The target is proteasome activator complex subunit 1.

Target sequence: MATLRVQPEAQAKVDAFREDLRAKTESLLGNYFPKKISELDAFLKEPALNEVNLSNLKAPLDIPMPDPAKEKEKEERKKQQGKEDKDEKKKEDDEDKGPPCGPVNCNEKIVGLLQRLKPEIKDVIEKLNLVTTWLQLQIPRIEDGNNFGVAVQEKVFELMTSLHTKLEGFHTQISKYFLERGDAVAKAAKQPHVGDYRQLVHELDEAEYRDIRLMVMEIRNAYAVLYDIILKNFEKLKKPRGETKGMIY

Starting minibinder sequence: SRRRRRRRRRRRFRRRIAYFRRRLSGGGSDDDFLVVFFIFQEHSEDIEELLEYFEDLLRSISSGIARELFDYLSAFFSDDIRSDLNRLFRRFR

Backbone model:
Amino acid sequence: MATLRVQPEAQAKVDAFREDLRAKTESLLGNYFPKKISELDAFLKEPALNEVNLSNLKAPLDIPMPDPAKEKEKEERKKQQGKEDKDEKKKEDDEDKGPPCGPVNCNEKIVGLLQRLKPEIKDVIEKLNLVTTWLQLQIPRIEDGNNFGVAVQEKVFELMTSLHTKLEGFHTQISKYFLERGDAVAKAAKQPHVGDYRQLVHELDEAEYRDIRLMVMEIRNAYAVLYDIILKNFEKLKKPRGETKGMIY
Amino acid sequence: SRRRRRRRRRRRFRRRIAYFRRRLSGGGSDDDFLVVFFIFQEHSEDIEELLEYFEDLLRSISSGIARELFDYLSAFFSDDIRSDLNRLFRRFR
């Protein structure tokens, strides 16, 4: 029956790391979490997140409409020329696709809001990771009995893991917005007579605007939930078995 | 009752390690490795359990990260344990 032995410096490193995490977790509870809850509450009240006239969110879509006379002229030229041309002819995308479309920019109002949101996503995930790591270092060995406090620790850990997954998903949601908007702009440029594709770009911007506000609210709620659960359970999370009955050695 | 406790420890080990799986796949920090060491230490009562948990972890992460993690973790254990860990790691490359 071999007994596990660790190097003395390994135990010292774990103990120092645990103490460092404890101190940082207490600082987050006392200062950072209440500050961020208040800041994000203020952000949620700003006019930038409370636009009542959604038409103010519309971005310019500088997509030229084809001139019907020029399109008819090109179509007649193409009929005469295309019947004698080979398949190996050079690609004439500009001539065949109508007027050239210059750059179509992102929605600057949405991008501006995303620039403010992304640091908040990063920050809440970093603080969640720190607190979750601290909790991990408090969970003791499995024993027979006296496990109620350990069950509390594991339930809190499950909650933190669930929050982490939701918050990490915000990065994917942001990437998806740009993908979908880019696709919609490309469709609007390719078929400029179809107004639905132009409207789709605006609908995507309006949906993202609403989603940005929801994400800010969810981040504030994540700080509030972390604050409440950890504060109310702090002593049990630190000492899940409290006073050990009958333990002398 | 020993077999039942060993099963519970292994199940809890797997749950706690799953949290770090993605971070370890993208490259771990020394802090991540230290947490993994703590989890191994707290869930292993003997070297047989330690080797089982090491085997579970090695199957779940990339070979490059496995080498870094192995080097980090093995340095924290005594020489006899490190010898057994070296034999296990050679089996998994």

All structures and binding effects described here are computed predictions rather than measurements.

## Step 1: D46E

Binder loop residue Asp46 only grazes target Ala2 and Leu4. With D46E, predicted affinity is much lower than for the starting design, which serves as the reference until a variant improves on it. The variant cannot be placed reliably on the target. Such faint contacts do not explain the loss, but Asp46 immediately precedes helix 3 and may help shape that turn.

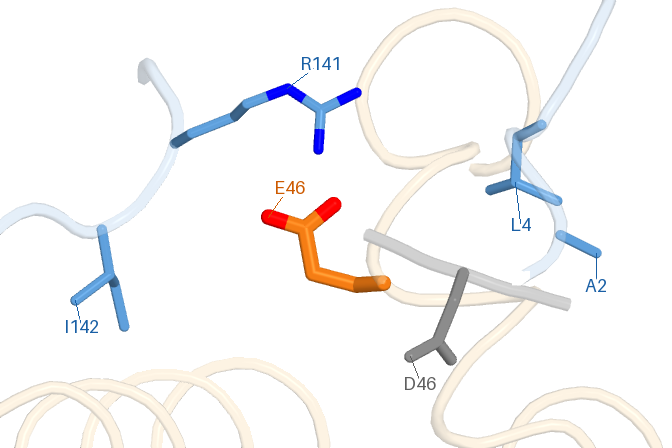
D46E overlaid on the reference pose, with the old side chain gray, the new one orange, and target Ala2, Leu4, Arg141 and Ile142 blue. Each close-up shows one of several predicted models, with close polar atoms joined by dashes; the text goes by what most predictions agree on, which may be fewer bonds.

## Step 2: F77H

F77H replaces a binder loop residue that rests against target Val6. Predicted affinity falls steeply, and no dependable binding mode emerges. The smaller, more polar histidine is probably a poor partner for the nonpolar valine.

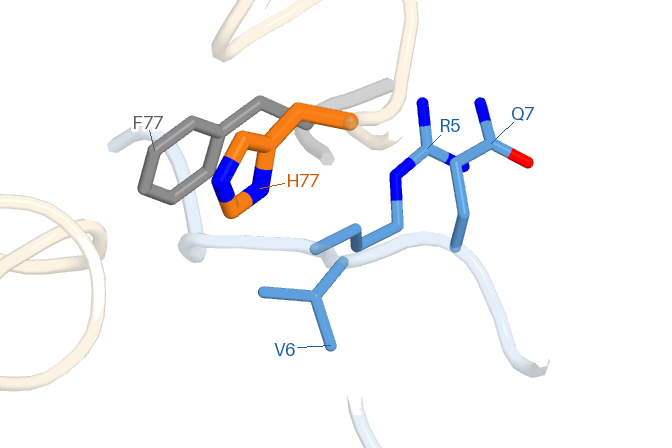
F77H overlaid on the reference pose beside target Arg5, Val6 and Gln7.

## Step 3: Q41D

In binder helix 2, Gln41 hydrogen-bonds to target Gln11 and, through its backbone, to target Arg141. Q41D lowers predicted affinity. The backbone bond survives, but the Gln11 bond disappears, perhaps because aspartate is too short. Binder Leu50 and Ser78 also lose their hold on target Leu4 and Arg5.

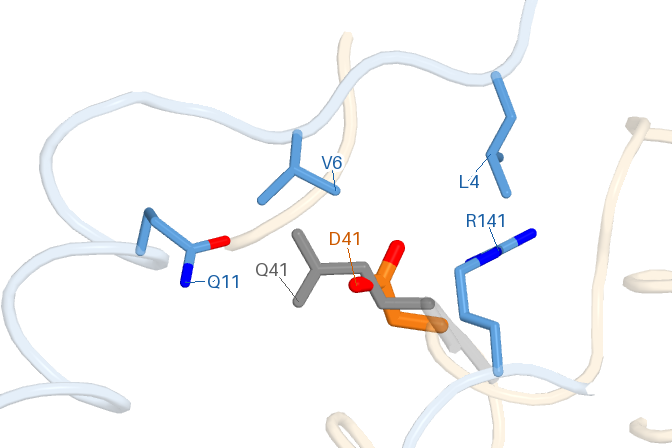
Q41D among target Leu4, Val6, Gln11 and Arg141.

## Step 4: E45L

Binder loop residue Glu45 makes only glancing contact with target Ala2 and Arg141. E45L leaves predicted affinity about the same and is not kept. Leu45 lies against Arg141, while binder Arg8 loses its contacts with target Ile142 and Asp144, so gains and losses may cancel.

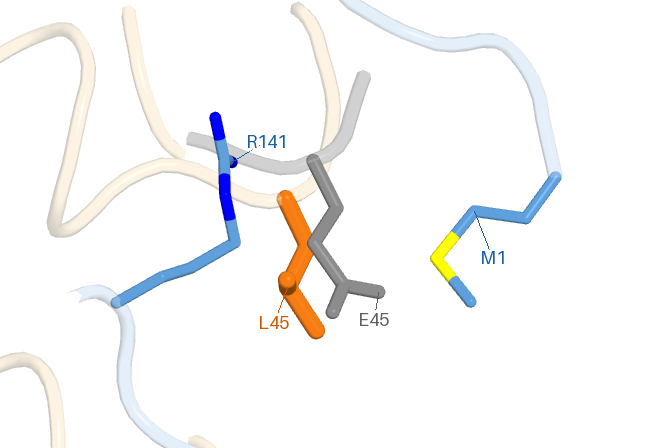
E45L near target Met1 and Arg141.

## Step 5: I39A and F76Y

Ile39 in binder helix 2 brushes target Gln136. Phe76 in helix 4 sits against target Ala10 and Lys13 and shares a backbone hydrogen bond with target Gln7. Together, I39A and F76Y give much lower predicted affinity and no trustworthy model of the complex. The added hydroxyl may be hard to bury, or alanine may weaken packing around helix 2.

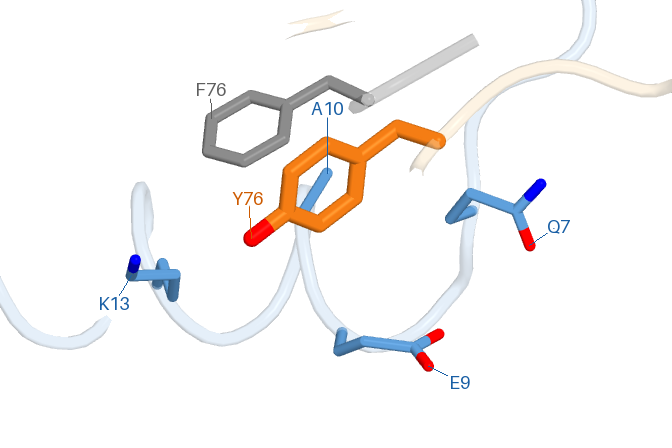
F76Y overlaid on the reference pose near target Gln7, Ala10 and Lys13.

## Step 6: F38N and D46Q

F38N removes a ring in binder helix 2 that meets target Leu137, and D46Q alters the loop near target Ala2 and Leu4. Predicted affinity is far lower, and the binder's placement is uncertain. Lost hydrophobic packing is a plausible cause, but step 1 shows that changing Asp46 alone can be very costly.

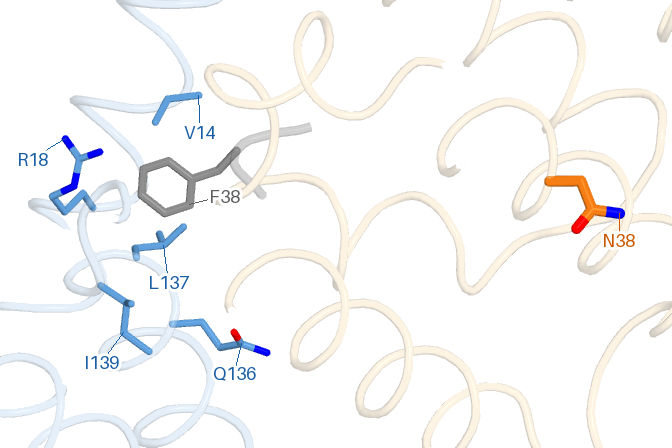
F38N overlaid on the reference pose near target Val14, Arg18 and Leu137.

## Step 7: D46Y

D46Y puts an aromatic ring in the binder loop where aspartate skims target Ala2 and Leu4. Predicted affinity is lower, with no well-defined pose. Since both glutamate and tyrosine fall short, the loop may depend on aspartate's particular geometry.

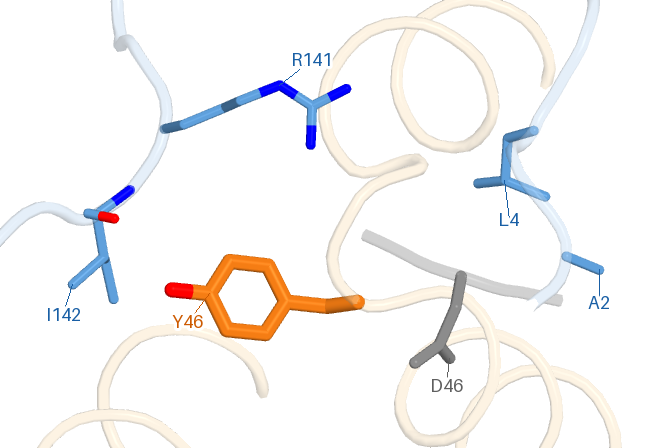
D46Y overlaid on the reference pose near target Ala2, Leu4 and Arg141.

## Step 8: F20Y and F38Y

Binder Phe20 in helix 1 and Phe38 in helix 2 contact target Gln136 and Leu137, respectively. Converting both to tyrosine sharply lowers predicted affinity and leaves the binding mode unresolved. Burying a hydroxyl without a partner could be the penalty at either site.

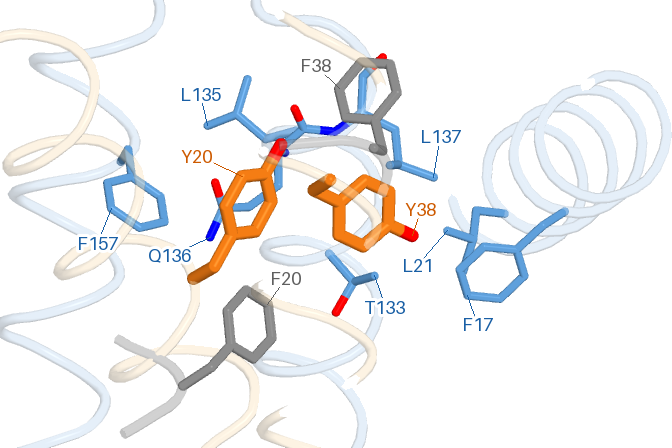
F38Y and F20Y overlaid on the reference pose near target Phe17, Gln136 and Leu137.

## Step 9: I39T and F77H

I39T changes the binder helix 2 residue that grazes target Gln136, and F77H changes the loop contact with target Val6. Predicted affinity is much lower, without a reliable pose. F77H alone does comparable damage in step 2, so little can be inferred about threonine.

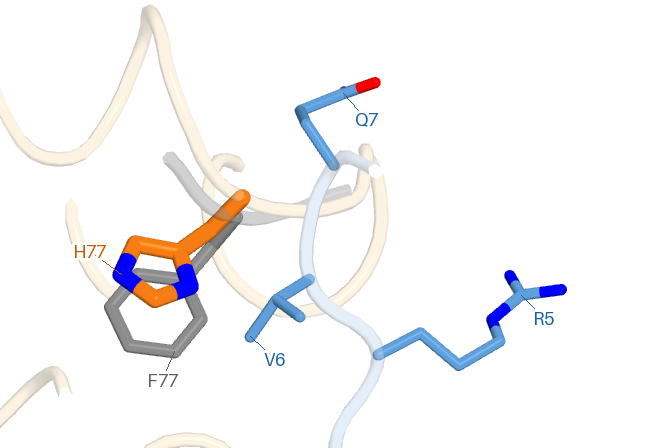
F77H overlaid on the reference pose, with target Arg5, Val6 and Gln7.

## Step 10: R15I and D46E

Arg15 in binder helix 1 forms a salt bridge with target Glu158, while loop residue Asp46 lies at the edge of target Ala2 and Leu4. Combining R15I with D46E lowers predicted affinity. Ile15 trades the salt bridge for packing against target Phe157, and Glu46 has no persistent target contact. The loss is milder than with D46E alone, so the new packing may partly compensate.

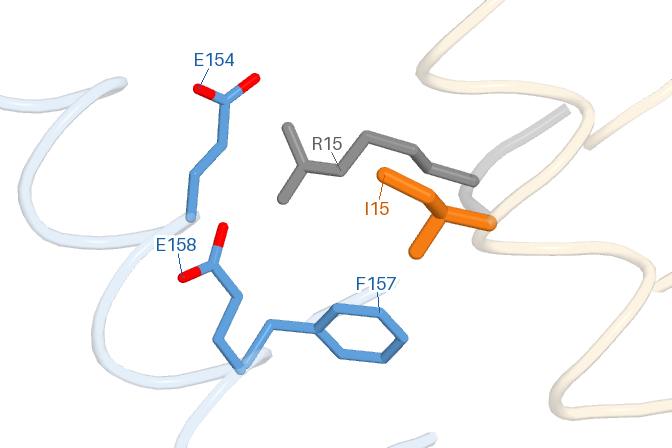
R15I beside target Glu154, Phe157 and Glu158.

## Step 11: Q41H and E68Q

Q41H replaces the binder helix 2 residue bonded to target Gln11 and Arg141. E68Q alters a helix 4 residue with no lasting target contact. Predicted affinity is higher, and this variant becomes the reference.

His41 gives up Gln11 but keeps the backbone bond to Arg141, nestles against target Thr3 and Val6, and hydrogen-bonds to the backbone of target Leu4. A ring that both packs and hydrogen-bonds seems suited to this N-terminal loop. Gln68 stays off the interface, making His41 the likelier contributor, although neither substitution is tested alone.

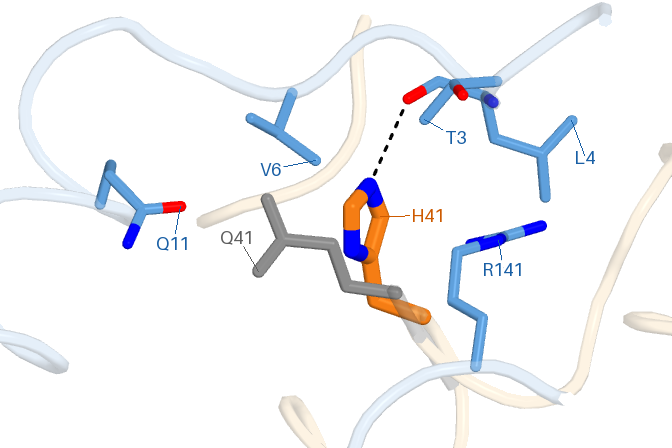
Q41H among target Thr3, Leu4, Val6, Gln11 and Arg141.

## Step 12: R16Y and F76M

Arg16 in binder helix 1 hydrogen-bonds to target Gln136 and lies against it, Ile139 and Phe157. Binder Phe76 in helix 4 contacts target Gln7, Ala10 and Lys13. R16Y and F76M together raise predicted affinity, and both enter the reference.

Tyr16 packs against Gln136 and Phe157 without arginine's hydrogen bonds, while Met76 preserves phenylalanine's contacts. An aromatic ring may be cheaper to bury beside Phe157 than a charge, or flexible methionine may fit its site more easily. The two effects cannot be separated.

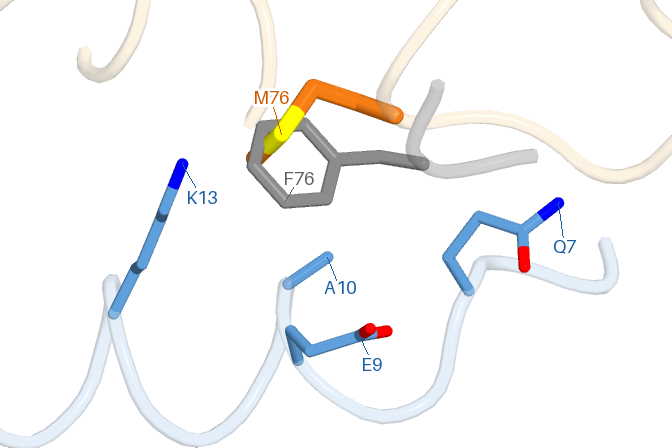
F76M beside target Gln7, Ala10 and Lys13.

## Step 13: Y19W

Tyr19 in binder helix 1 now touches target Thr132, Gln136, Phe157 and Thr161. Predicted affinity is higher with Y19W, which is carried forward. Trp19 leaves Gln136, retains the other partners and reaches target His164. The larger indole ring probably covers this helical surface more fully.

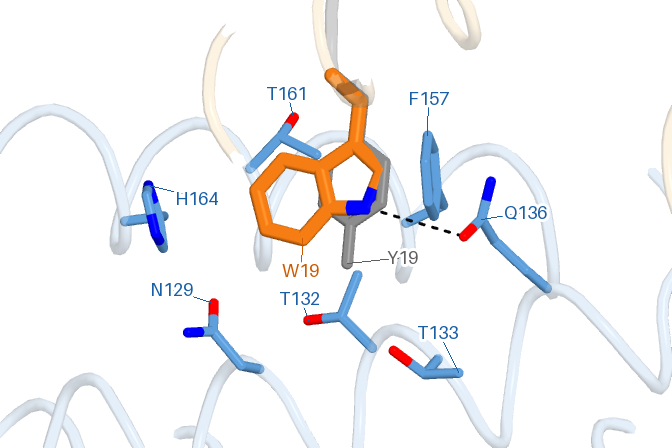
Y19W among target Thr132, Gln136, Phe157, Thr161 and His164.

## Step 14: R5L and D31P

Binder Arg5 in helix 1 lies along target Ile142, Glu143 and Asp144, forming a salt bridge with the last. Binder Asp31 in helix 2 touches target Phe17. With R5L and D31P, predicted affinity is lower. Pro31 still meets Phe17, but Leu5 loses Asp144, and binder Trp19 slips from target Thr161 and His164. Removing a positive charge beside an acidic loop is a plausible cause, though proline may contribute.

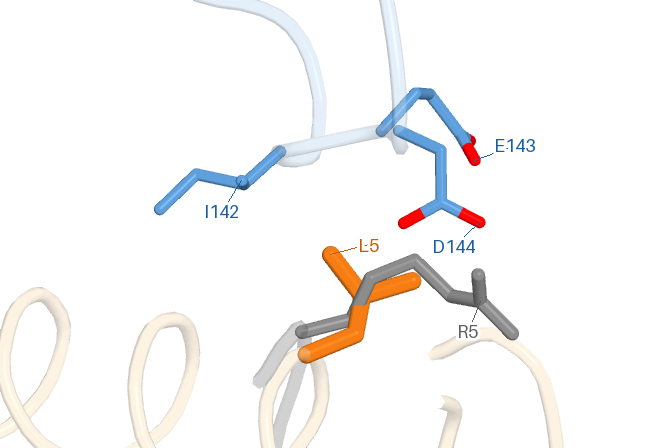
R5L beside target Ile142, Glu143 and Asp144.

## Step 15: D31P and I39V

In binder helix 2, Asp31 and Ile39 rest on target Phe17 and Gln136, respectively. Predicted affinity is essentially unchanged by D31P with I39V, and the reference stands. Both new side chains keep those partners. Proline thus appears tolerable near the start of this helix, which points tentatively to R5L as the liability in step 14.

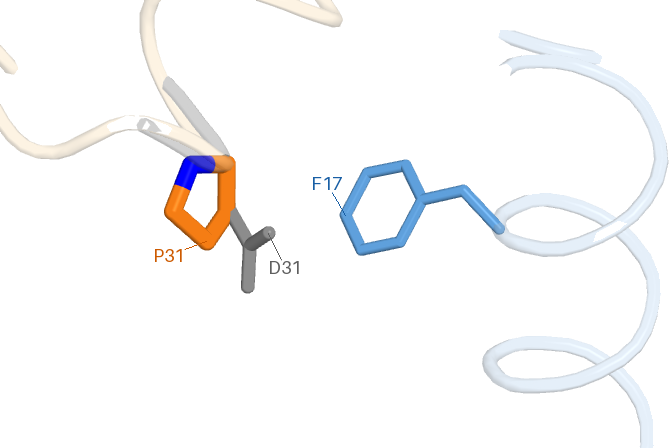
D31P beside target Phe17.

## Step 16: D30E and E42R

Both positions lie in binder helix 2. Asp30 has no consistent target partner, whereas Glu42 leans on target Arg141 and makes a backbone hydrogen bond to it. D30E and E42R yield similar predicted affinity and are not retained.

Glu30 grazes target Lys13. Arg42 adds hydrogen bonds to the backbones of target Leu137 and Ile139 but approaches target Arg18, so charge repulsion may offset the gain.

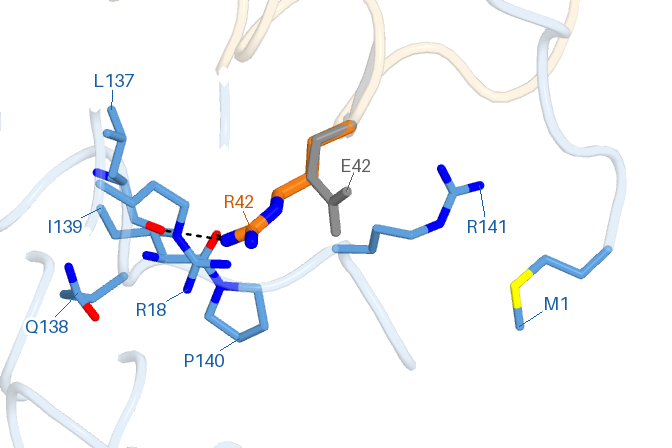
E42R among target Arg18, Leu137, Ile139 and Arg141.

## Step 17: D31F and M76W

D31F enlarges the binder helix 2 residue facing target Phe17, and M76W enlarges the helix 4 residue contacting target Gln7, Ala10 and Lys13. Predicted affinity is lower. Phe31 additionally reaches target Leu21 and Thr133, but Trp76 loses the backbone bond to Gln7, and binder Ser78 and Ile81 lose contacts with target Arg5. Tryptophan's bulk may push the target's N-terminal loop away, although Phe31 cannot be excluded as a cause.

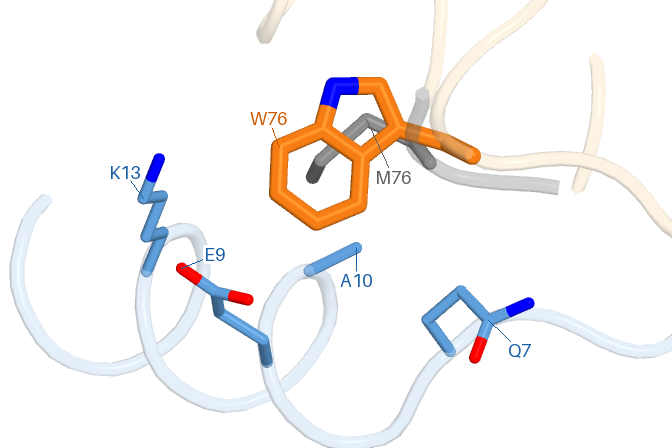
M76W beside target Gln7, Ala10 and Lys13.

## The resulting design

The best design is the reference from step 13, carrying R16Y, Y19W, Q41H, E68Q and F76M. Its predicted affinity is much higher than that of the starting design, and its interface is modelled with confidence.

Final sequence: SRRRRRRRRRRRFRRYIAWFRRRLSGGGSDDDFLVVFFIFHEHSEDIEELLEYFEDLLRSISSGIARQLFDYLSAMFSDDIRSDLNRLFRRFR

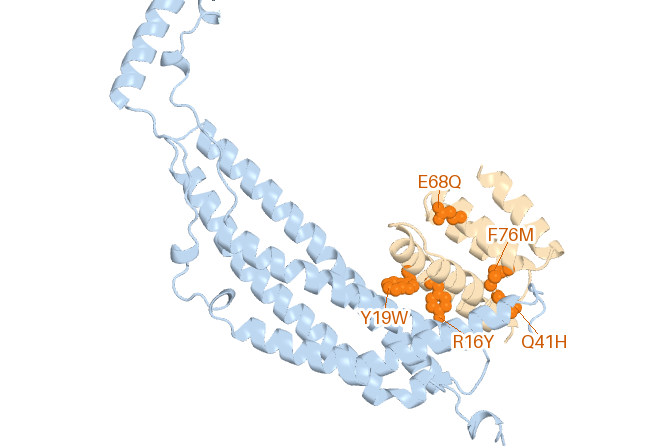
The final complex, with the target pale blue, the binder pale orange and the substituted side chains as orange spheres.

The predictions favor aromatic and other nonpolar side chains against the target's helices. Binder Tyr16 and Trp19 cover the region around target Phe157, with tryptophan the only substitution to improve the reference on its own. Binder Leu34, Val35, Phe37 and Phe38 cover target Val14, Phe17 and Leu137.

Along the target's N-terminal loop, the models favor packing combined with hydrogen bonds to the backbone, supplied by binder His41, Met76, Phe77 and Ser78. Near target Asp144 and Glu154 they favor positive charge, supplied by binder Arg5, Arg12 and Arg15.

The predictions argue against replacing binder Asp46, despite its sparse contacts, and against histidine at position 77 or aspartate at 41. Less certainly, because the evidence comes from paired substitutions, they also disfavor added polarity at binder position 38, tyrosine or tryptophan at 76, and loss of the charge at 5.